The target is PTS system transporter subunit IIB from Actinomycetes.

Target sequence: MASKAEKIVAGLGGLDNIEEIEGCITRLRTEVNDPELVDEAALKAAGAHGVVKMGTAIQVVIGTDADPIAAEIEDMM

Starting nanobody, numbered sequentially along the chain: QVQLQESGGGLVQPGGSLRLSCAASGSVSSIDGTGWYRQPPGKQREWVATIFATGTIKYADSVKGRFAISRDNAKNTVYLQMNDLKPEDTAVYYCNALLLLSSSWGQGTQVTVSS

Predicted starting complex, target first:
Amino acid sequence: MASKAEKIVAGLGGLDNIEEIEGCITRLRTEVNDPELVDEAALKAAGAHGVVKMGTAIQVVIGTDADPIAAEIEDMM
Amino acid sequence: QVQLQESGGGLVQPGGSLRLSCAASGSVSSIDGTGWYRQPPGKQREWVATIFATGTIKYADSVKGRFAISRDNAKNTVYLQMNDLKPEDTAVYYCNALLLLSSSWGQGTQVTVSS
């Protein structure tokens, strides 16, 4: 079974698509290589309340577990 | 591991149509999305279209309205229907499967649009 962190990675286009990620209170602030590989529907299914795309900068509003989720994703990197 | 095999390339006149197939085998349930890329002669590989496991579909601007991507889950195959082909569509077309930790590529299929 995929964890919440793994589902978020899949929605961001896979680990190879994530250049940077950090938690900021309730948001995951990410930099991705190719924003066309970001699947907003998958991110919402993973528990995101919102997704903000500004070019290659993708913010995922996930809730108060943003910091531990970011740490899990960084450990995969 | 996921293995991808492209087929359906060939020689076609401008305005013609081709349908490419990308058959997946191995750990197919782990595929989060399947995309098509192309590499024109002497140029860098460029993204064409992606269909995600969620059903979301995205296209490059250069092919919107002419190309259609679709998926047959029973056959683990993704198709790229290419209509109104132009000489600039000439390229080797590659299938790519998005996986959690990496991606998997096919060997490519040549499409030549000759005026």
């Amino acid at each position: 079974m995929a964890s919440k962190a793994e589902k978020i990675v899949a929605g961001l286009g896979g680990l190879d698509n994530i250049e940077e990620i950090e938690g900021c209170i309730t948001r995951l602030r990410t930099e991705v290589n190719d924003p066309e590989l970001v699947d907003e529907a998958a991110l919402k299914a993973a528990g995101a309340h919102g997704v903000v795309k500004m070019g290659t900068a993708i913010q995922v509003v996930i809730g108060t577990d943003a910091d531990p989720i970011a740490a899990e994703i960084e450990d995969m990197m | 591991q996921v293995q991808l095999q492209e087929s359906g390339g060939g020689l076609v006149q401008p305005g013609g149509s081709l349908r490419l197939s990308c058959a997946a085998s191995g750990s197919v349930s782990s595929i989060d999305g399947t995309g098509w890329y192309r590499q024109p002669p002497g140029k860098q590989r460029e993204w064409v279209a992606t269909i995600f496991a969620t059903g979301t579909i995205k296209y490059a601007d250069s092919v919107k309205g002419r190309f259609a991507i679709s998926r047959d889950n029973a056959k683990n195959t993704v198709y790229l229907q290419m209509n109104d082909l132009k000489p600039e569509d000439t390229a080797v077309y590659y299938c790519n499967a998005l996986l959690l930790l990496s991606s998997s590529w096919g060997q490519g299929t040549q499409v030549t649009v000759s005026s």

All structures and outcomes described here are computed predictions, and none has been checked by experiment.

## Mutant 1: S102G

The S102G mutation removes the side chain of Ser102, which lies in the binder's CDR3 loop and only grazes target Asp16. The mutant is predicted to bind worse than the starting design, which remains the running best. No reliable binding pose emerges. So faint a contact hardly explains the result, though glycine may make the loop too flexible.

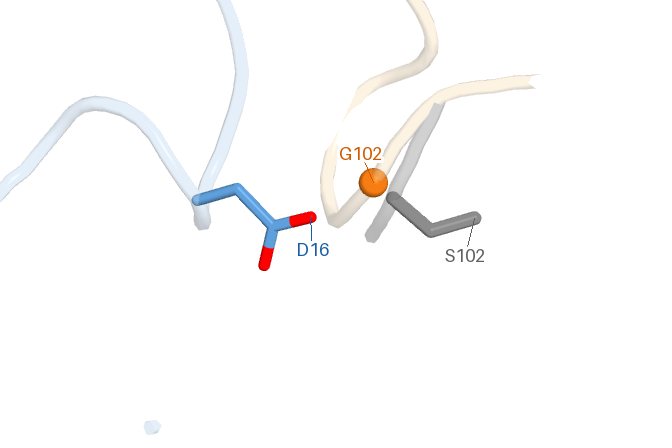
S102G near target Asp16, overlaid on the earlier pose, with the old side chain in gray, the new residue in orange and the target in blue. Here and below, any dashes link polar atoms that lie close in one sampled model; the text counts only contacts that most of the models share.

## Mutant 2: K58V

In CDR2, Lys58 hydrogen-bonds to the backbone of target Glu36 and Val38, while lying near the like charge of target Lys53. K58V substitutes a short, nonpolar side chain. The predicted effect is negative, and the binder's placement becomes uncertain. Losing the hydrogen bonds probably costs more than relieving the repulsion gains, and Lys58 stays.

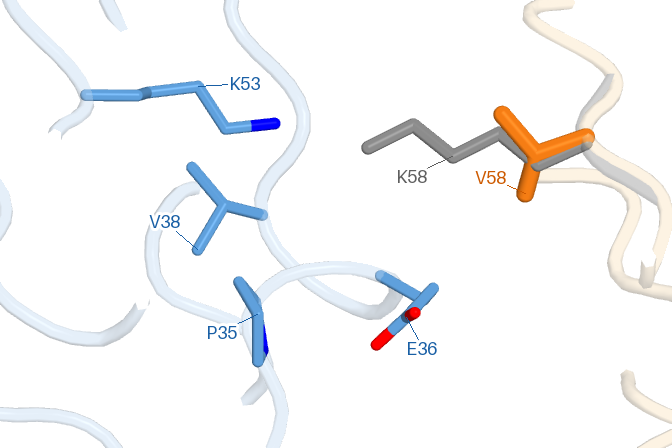
K58V on the earlier pose, with target Pro35, Glu36, Val38 and Lys53.

## Mutant 3: L98Q

Leu98 of CDR3 rests against Leu37 in a target helix, and L98Q replaces it with a polar residue of similar size. This mutation is predicted to diminish binding and is dropped. There is no dependable pose to inspect, but an amide is probably a poor partner for a leucine side chain, which offers no hydrogen bonds.

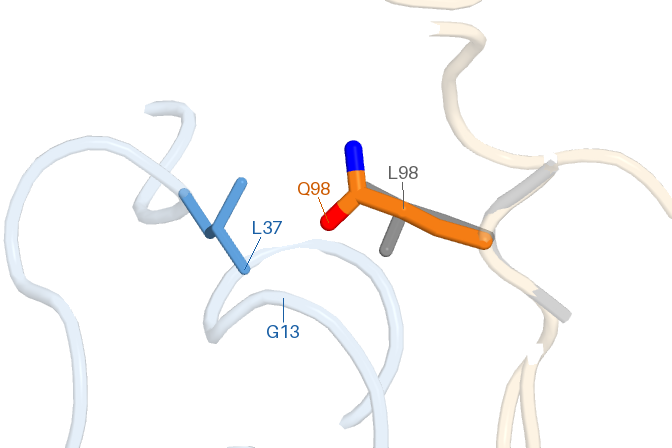
L98Q on the earlier pose, beside target Gly13 and Leu37.

## Mutant 4: L100S

L100S shortens CDR3 residue Leu100, whose side chain lies against Glu6 and Val9 of a target helix and whose backbone hydrogen-bonds to that of target Leu15. The mutant is predicted to bind worse, with no well-defined complex. Serine can still form backbone bonds, so the likelier cost is lost nonpolar packing. Leu100 is retained.

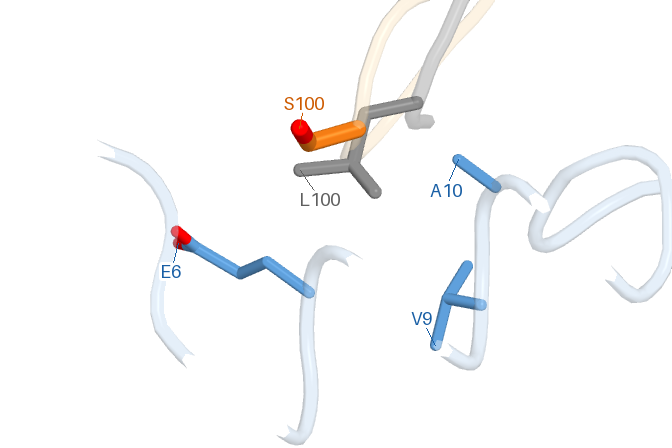
L100S with target Glu6, Val9 and Ala10.

## Mutant 5: L101R and S103Y

Two CDR3 mutations, L101R and S103Y, come together. Leu101 only brushes target Leu15 and Asp16, and Ser103 makes marginal contact with the same aspartate. The pair is predicted to boost binding greatly, and this mutant becomes the running best.

Arg101 lies against target Leu15 and hydrogen-bonds to the backbone of target Met76. Tyr103 packs against target Asp16 and Leu37, bonds to Asp16 through its own backbone, and also hydrogen-bonds to the backbone of target Asn17. The longer side chains seem to engage surface that the loop previously skimmed, although neither mutation can be credited alone.

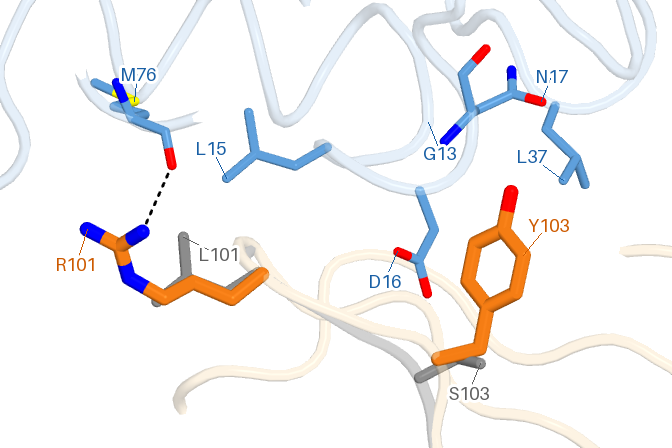
L101R and S103Y among target Gly13, Leu15, Asp16, Asn17, Leu37 and Met76.

## Mutant 6: Y103Q

Y103Q exchanges the new tyrosine, with its contacts to target Asp16, Asn17 and Leu37, for glutamine. The predicted effect is positive, so the running best now carries Arg101 and Gln103.

Gln103 keeps only the hydrogen bond from its backbone to target Asp16, and binder Lys58 loses its bond to target Glu36. These losses do not explain a gain, but the result suggests that the aromatic ring is dispensable.

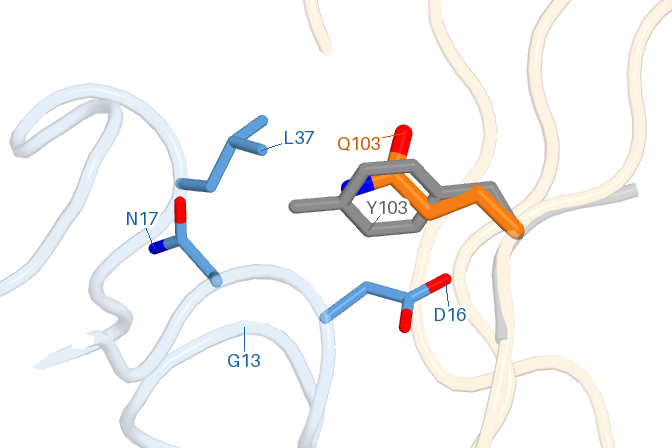
Y103Q with target Gly13, Asp16, Asn17 and Leu37.

## Mutant 7: F52K and Q103L

F52K puts a charge in place of CDR2 residue Phe52, which sits against target Leu37 and Asp39, while Q103L replaces the glutamine whose backbone bonds to target Asp16. Together they are predicted to diminish binding, and neither is kept.

The binder docks differently, with Lys52 forming a salt bridge to target Glu31 and Leu103 touching target Val52 and Met54. Loss of the ring may undermine the original pose, but the two effects cannot be separated.

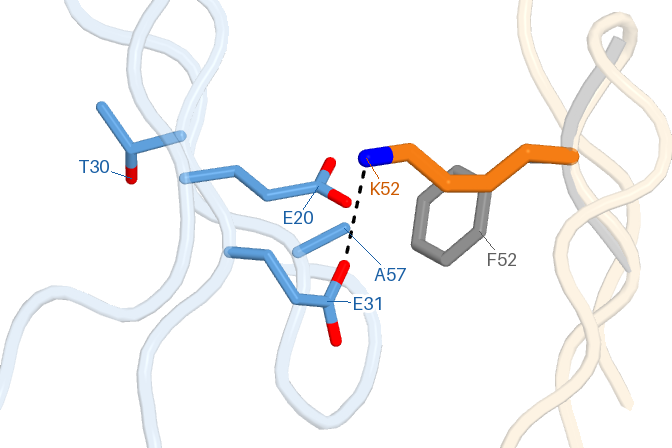
F52K with target Glu20, Thr30, Glu31 and Ala57, the earlier binder overlaid on the new pose.

## Mutant 8: L100P

L100P places proline in CDR3, where Leu100 contacts target Glu6 and Val9 and pairs with the backbone of target Leu15. The mutant is predicted to bind far worse than the running best and is discarded. It has no credible pose. Proline lacks an amide hydrogen and restricts the backbone, so it may disrupt both the pairing and the packing.

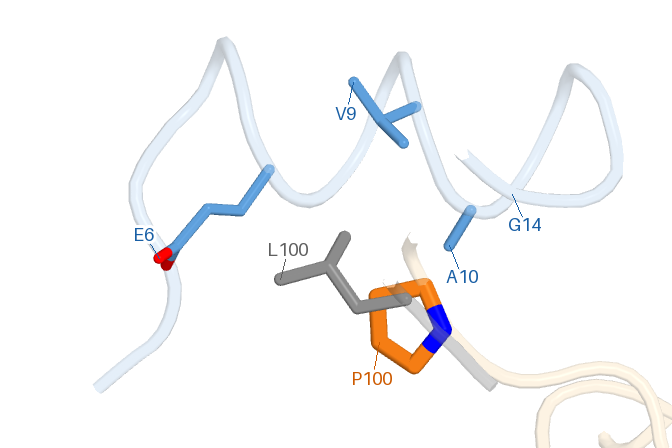
L100P on the earlier pose, with target Glu6, Val9, Ala10 and Gly14.

## Mutant 9: S102D

Binder Ser102, still only in light contact with target Asp16, becomes aspartate in S102D. The predicted effect is strongly negative, with no clear docking arrangement, and serine stays. Repulsion between the two aspartates is plausible. Because glycine is also unfavorable here, serine may additionally help to shape the loop.

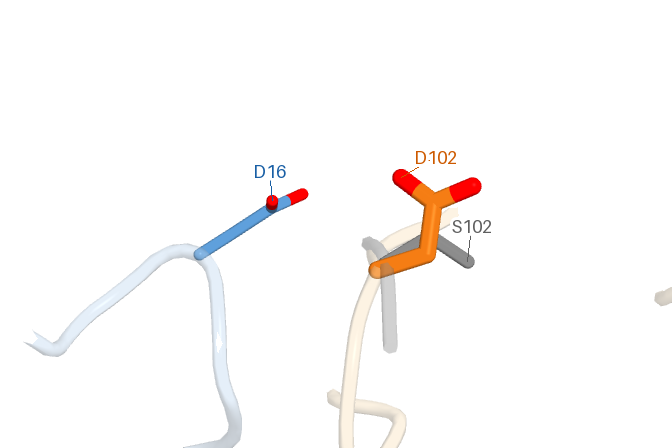
S102D on the earlier pose, next to target Asp16.

## Mutant 10: K58Y

K58Y brings an aromatic ring to CDR2 in place of Lys58, which now bonds to the backbone of target Val38 and remains near target Lys53. It is predicted to diminish binding sharply and is not adopted. The binder cannot be placed reliably. Both tyrosine and valine remove the like charge without benefit, suggesting that lysine's flexible reach to the target backbone matters more.

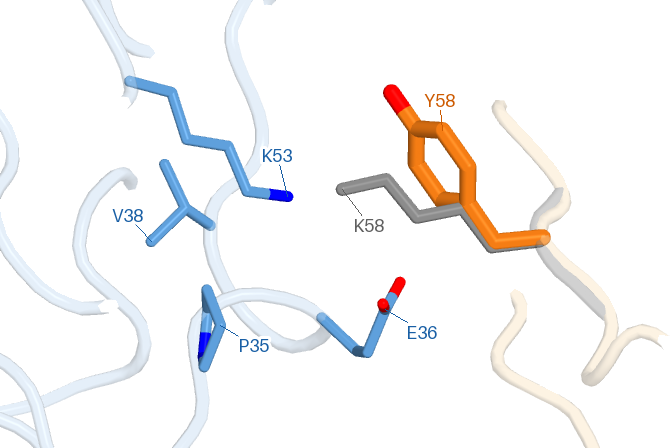
K58Y on the earlier pose, with target Pro35, Glu36, Val38 and Lys53.

## Mutant 11: F52Y

F52Y adds a hydroxyl to binder Phe52, whose ring meets target Leu37 and Asp39. This mutant is predicted to bind much worse, leaving the running best unchanged. No convincing pose is found. The hydroxyl may crowd a close-fitting site or become buried without a partner.

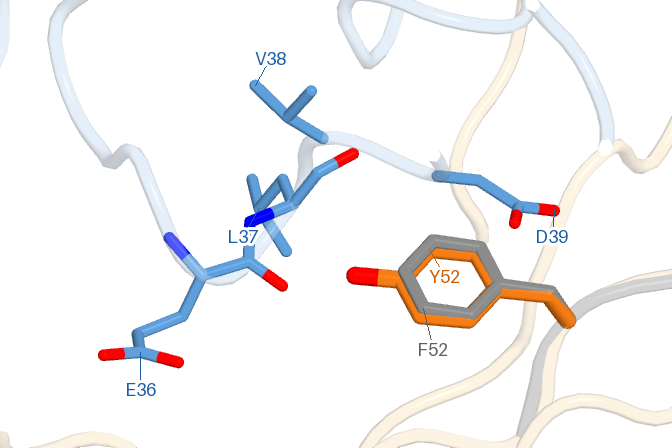
F52Y on the earlier pose, beside target Glu36, Leu37, Val38 and Asp39.

## Mutant 12: L100M

L100M substitutes another nonpolar residue for binder Leu100, the partner of target Glu6, Val9 and Leu15. The predicted effect is negative and large, so leucine stays. Met100 keeps both the packing and the backbone hydrogen bond, so the contacts do not account for the loss. Taken with serine and proline, the result suggests a preference for leucine's branched shape.

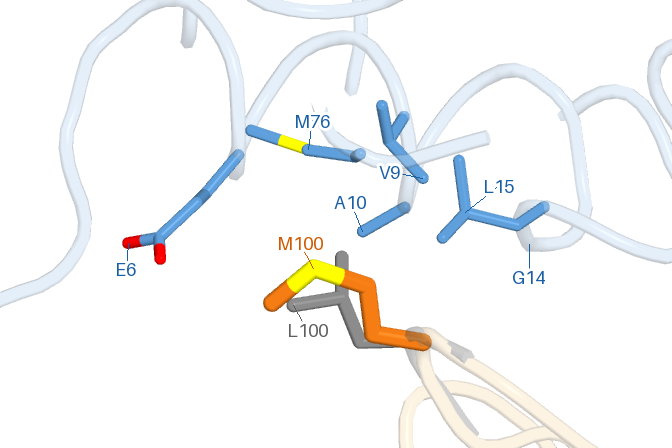
L100M with target Glu6, Val9, Ala10, Gly14, Leu15 and Met76.

## Mutant 13: T50S and R101M

T50S trims CDR2 residue Thr50, which just reaches target Leu37, and R101M replaces the arginine that contacts target Leu15 and the Met76 backbone. The combination is predicted to bind far worse and is set aside.

In an altered pose, Ser50 meets target Met54, and Met101 lies against target His49, Gly50 and Val61. Losing arginine's polar tip may help to dislodge CDR3, but T50S could also contribute.

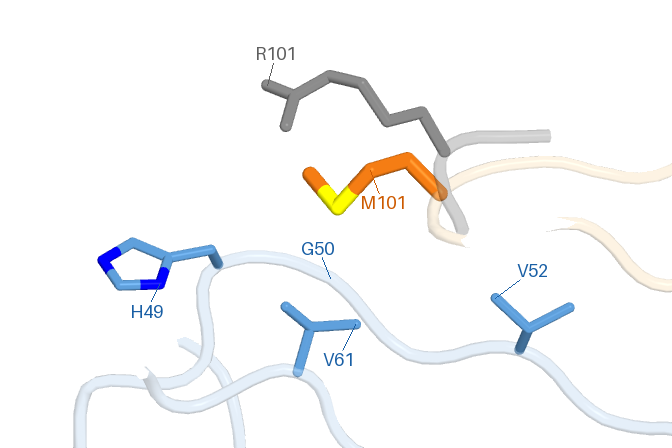
R101M with target His49, Gly50, Val52 and Val61, the earlier binder overlaid on the new pose.

## Mutant 14: T56R

Thr56 in CDR2 hydrogen-bonds to Asp39 in a target loop, and T56R offers that aspartate an opposite charge. The mutation is predicted to diminish binding greatly, and Thr56 is kept. The mutant's pose is unresolved. Arginine is probably too long for a contact that a short hydroxyl side chain already makes.

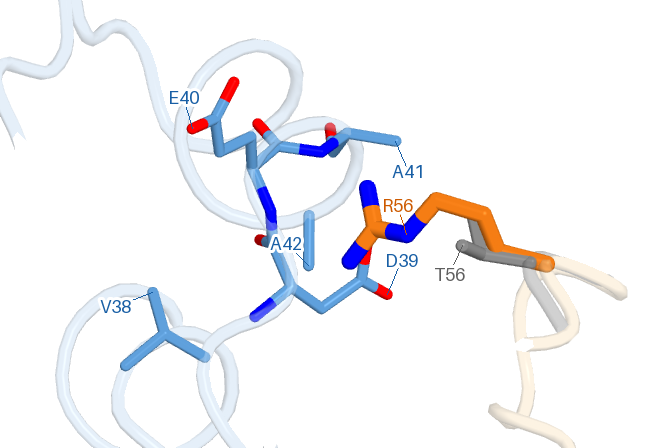
T56R on the earlier pose, with target Val38, Asp39, Glu40, Ala41 and Ala42.

## Mutant 15: R101G and Q103L

In CDR3, R101G removes the side chain that contacts target Leu15 and Met76, and Q103L changes the residue whose backbone bonds to target Asp16. Their predicted effect is strongly negative, and both are dropped.

The binder shifts, with the Gly101 backbone bonding to target Gln59 and Leu103 resting on target Val52 and Met54. Leu103 finds the same patch in mutant 7 and may favor a competing pose, though neither mutant isolates it.

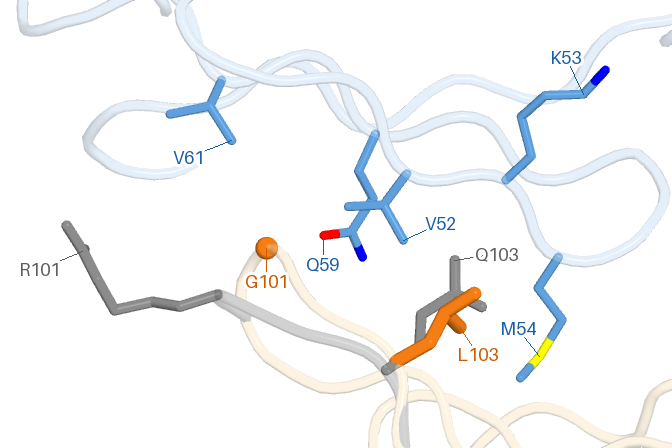
R101G and Q103L with target Val52, Lys53, Met54, Gln59 and Val61, the earlier binder overlaid on the new pose.

## Mutant 16: D32I

Asp32 in CDR1 sits against Ala10 of a target helix, and D32I makes this binder position nonpolar. The mutant is predicted to bind better and becomes the running best.

Ile32 keeps the contact with target Ala10, which binder Leu100 now also touches, while Arg101 loses its hydrogen bond to target Met76. Alanine's methyl group probably suits a hydrocarbon neighbor better than a carboxylate, which is costly to shield from water.

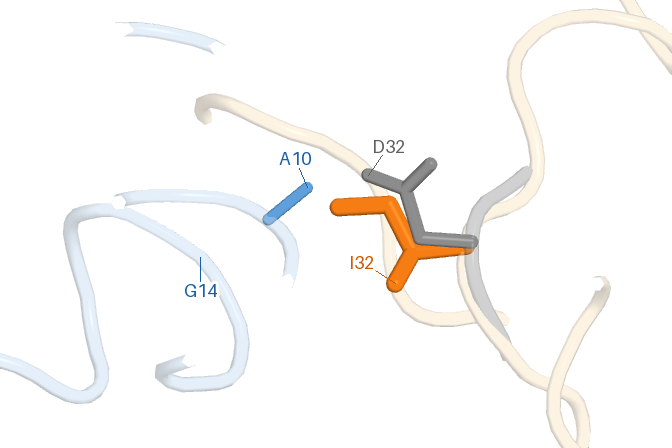
D32I with target Ala10 and Gly14.

## Mutant 17: F52Y

F52Y is now made with Ile32 in place, again altering the CDR2 ring that contacts target Leu37 and Asp39. It is predicted to diminish binding severely and is not carried forward. As before, no trustworthy pose results, suggesting that the hydroxyl is poorly accommodated in either background.

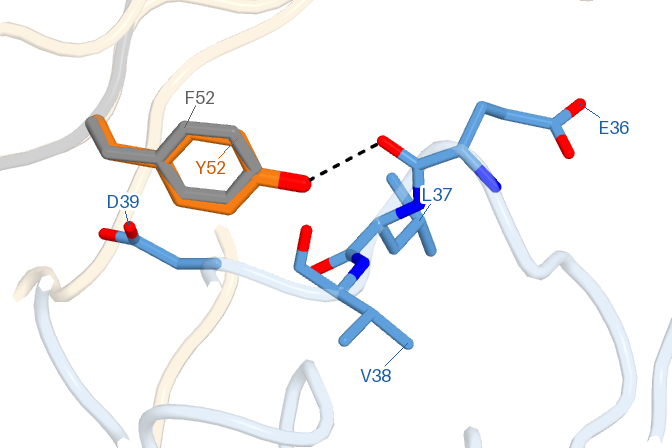
F52Y with target Glu36, Leu37, Val38 and Asp39.

## The resulting design

The overall best is mutant 16, which carries D32I, L101R and S103Q relative to the start. It is predicted to bind far better than the starting design, and its interface is modelled with confidence.

Final sequence: QVQLQESGGGLVQPGGSLRLSCAASGSVSSIIGTGWYRQPPGKQREWVATIFATGTIKYADSVKGRFAISRDNAKNTVYLQMNDLKPEDTAVYYCNALLLRSQSWGQGTQVTVSS

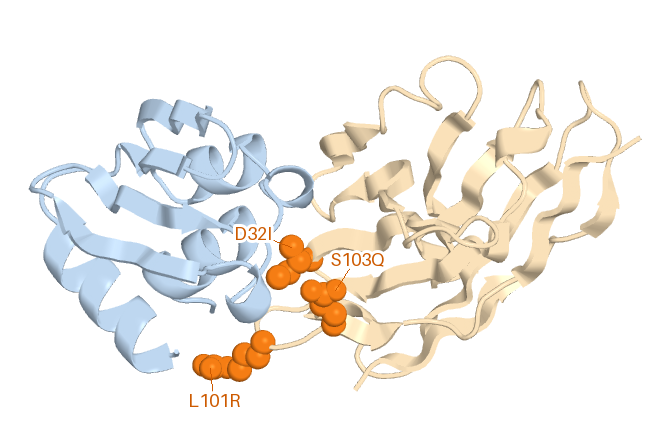
The whole final complex, with the target in pale blue, the binder in pale orange and the side chains that differ from the start as orange spheres.

The predictions favor a binder that covers two patches on this target. Around target Leu37 and Asp39, they favor nonpolar packing from binder Phe52 and Leu98, a short hydrogen-bonding side chain at Thr56, and Lys58 reaching the backbone of target Val38. Binder Thr54 also bonds to target Asp39, and framework Trp47 rests on target Glu36, but neither is varied here.

Around target Glu6, Val9, Ala10 and Leu15, they favor branched nonpolar side chains at binder Ile32 and Leu100, along with the backbone hydrogen bond from Leu100. Arg101 lies against target Leu15, although its contribution is never isolated. Serine is preferred to glycine or aspartate at binder position 102. Glutamine is preferred to tyrosine at 103, even though it is not among the final design's main contacts.

The predictions disfavor polar replacements for Leu98 or Leu100, a long side chain at position 56, and trading Lys58 for valine or tyrosine. They also disfavor the conservative mutations F52Y and L100M, which suggests that this target selects for side-chain shape as well as nonpolar character.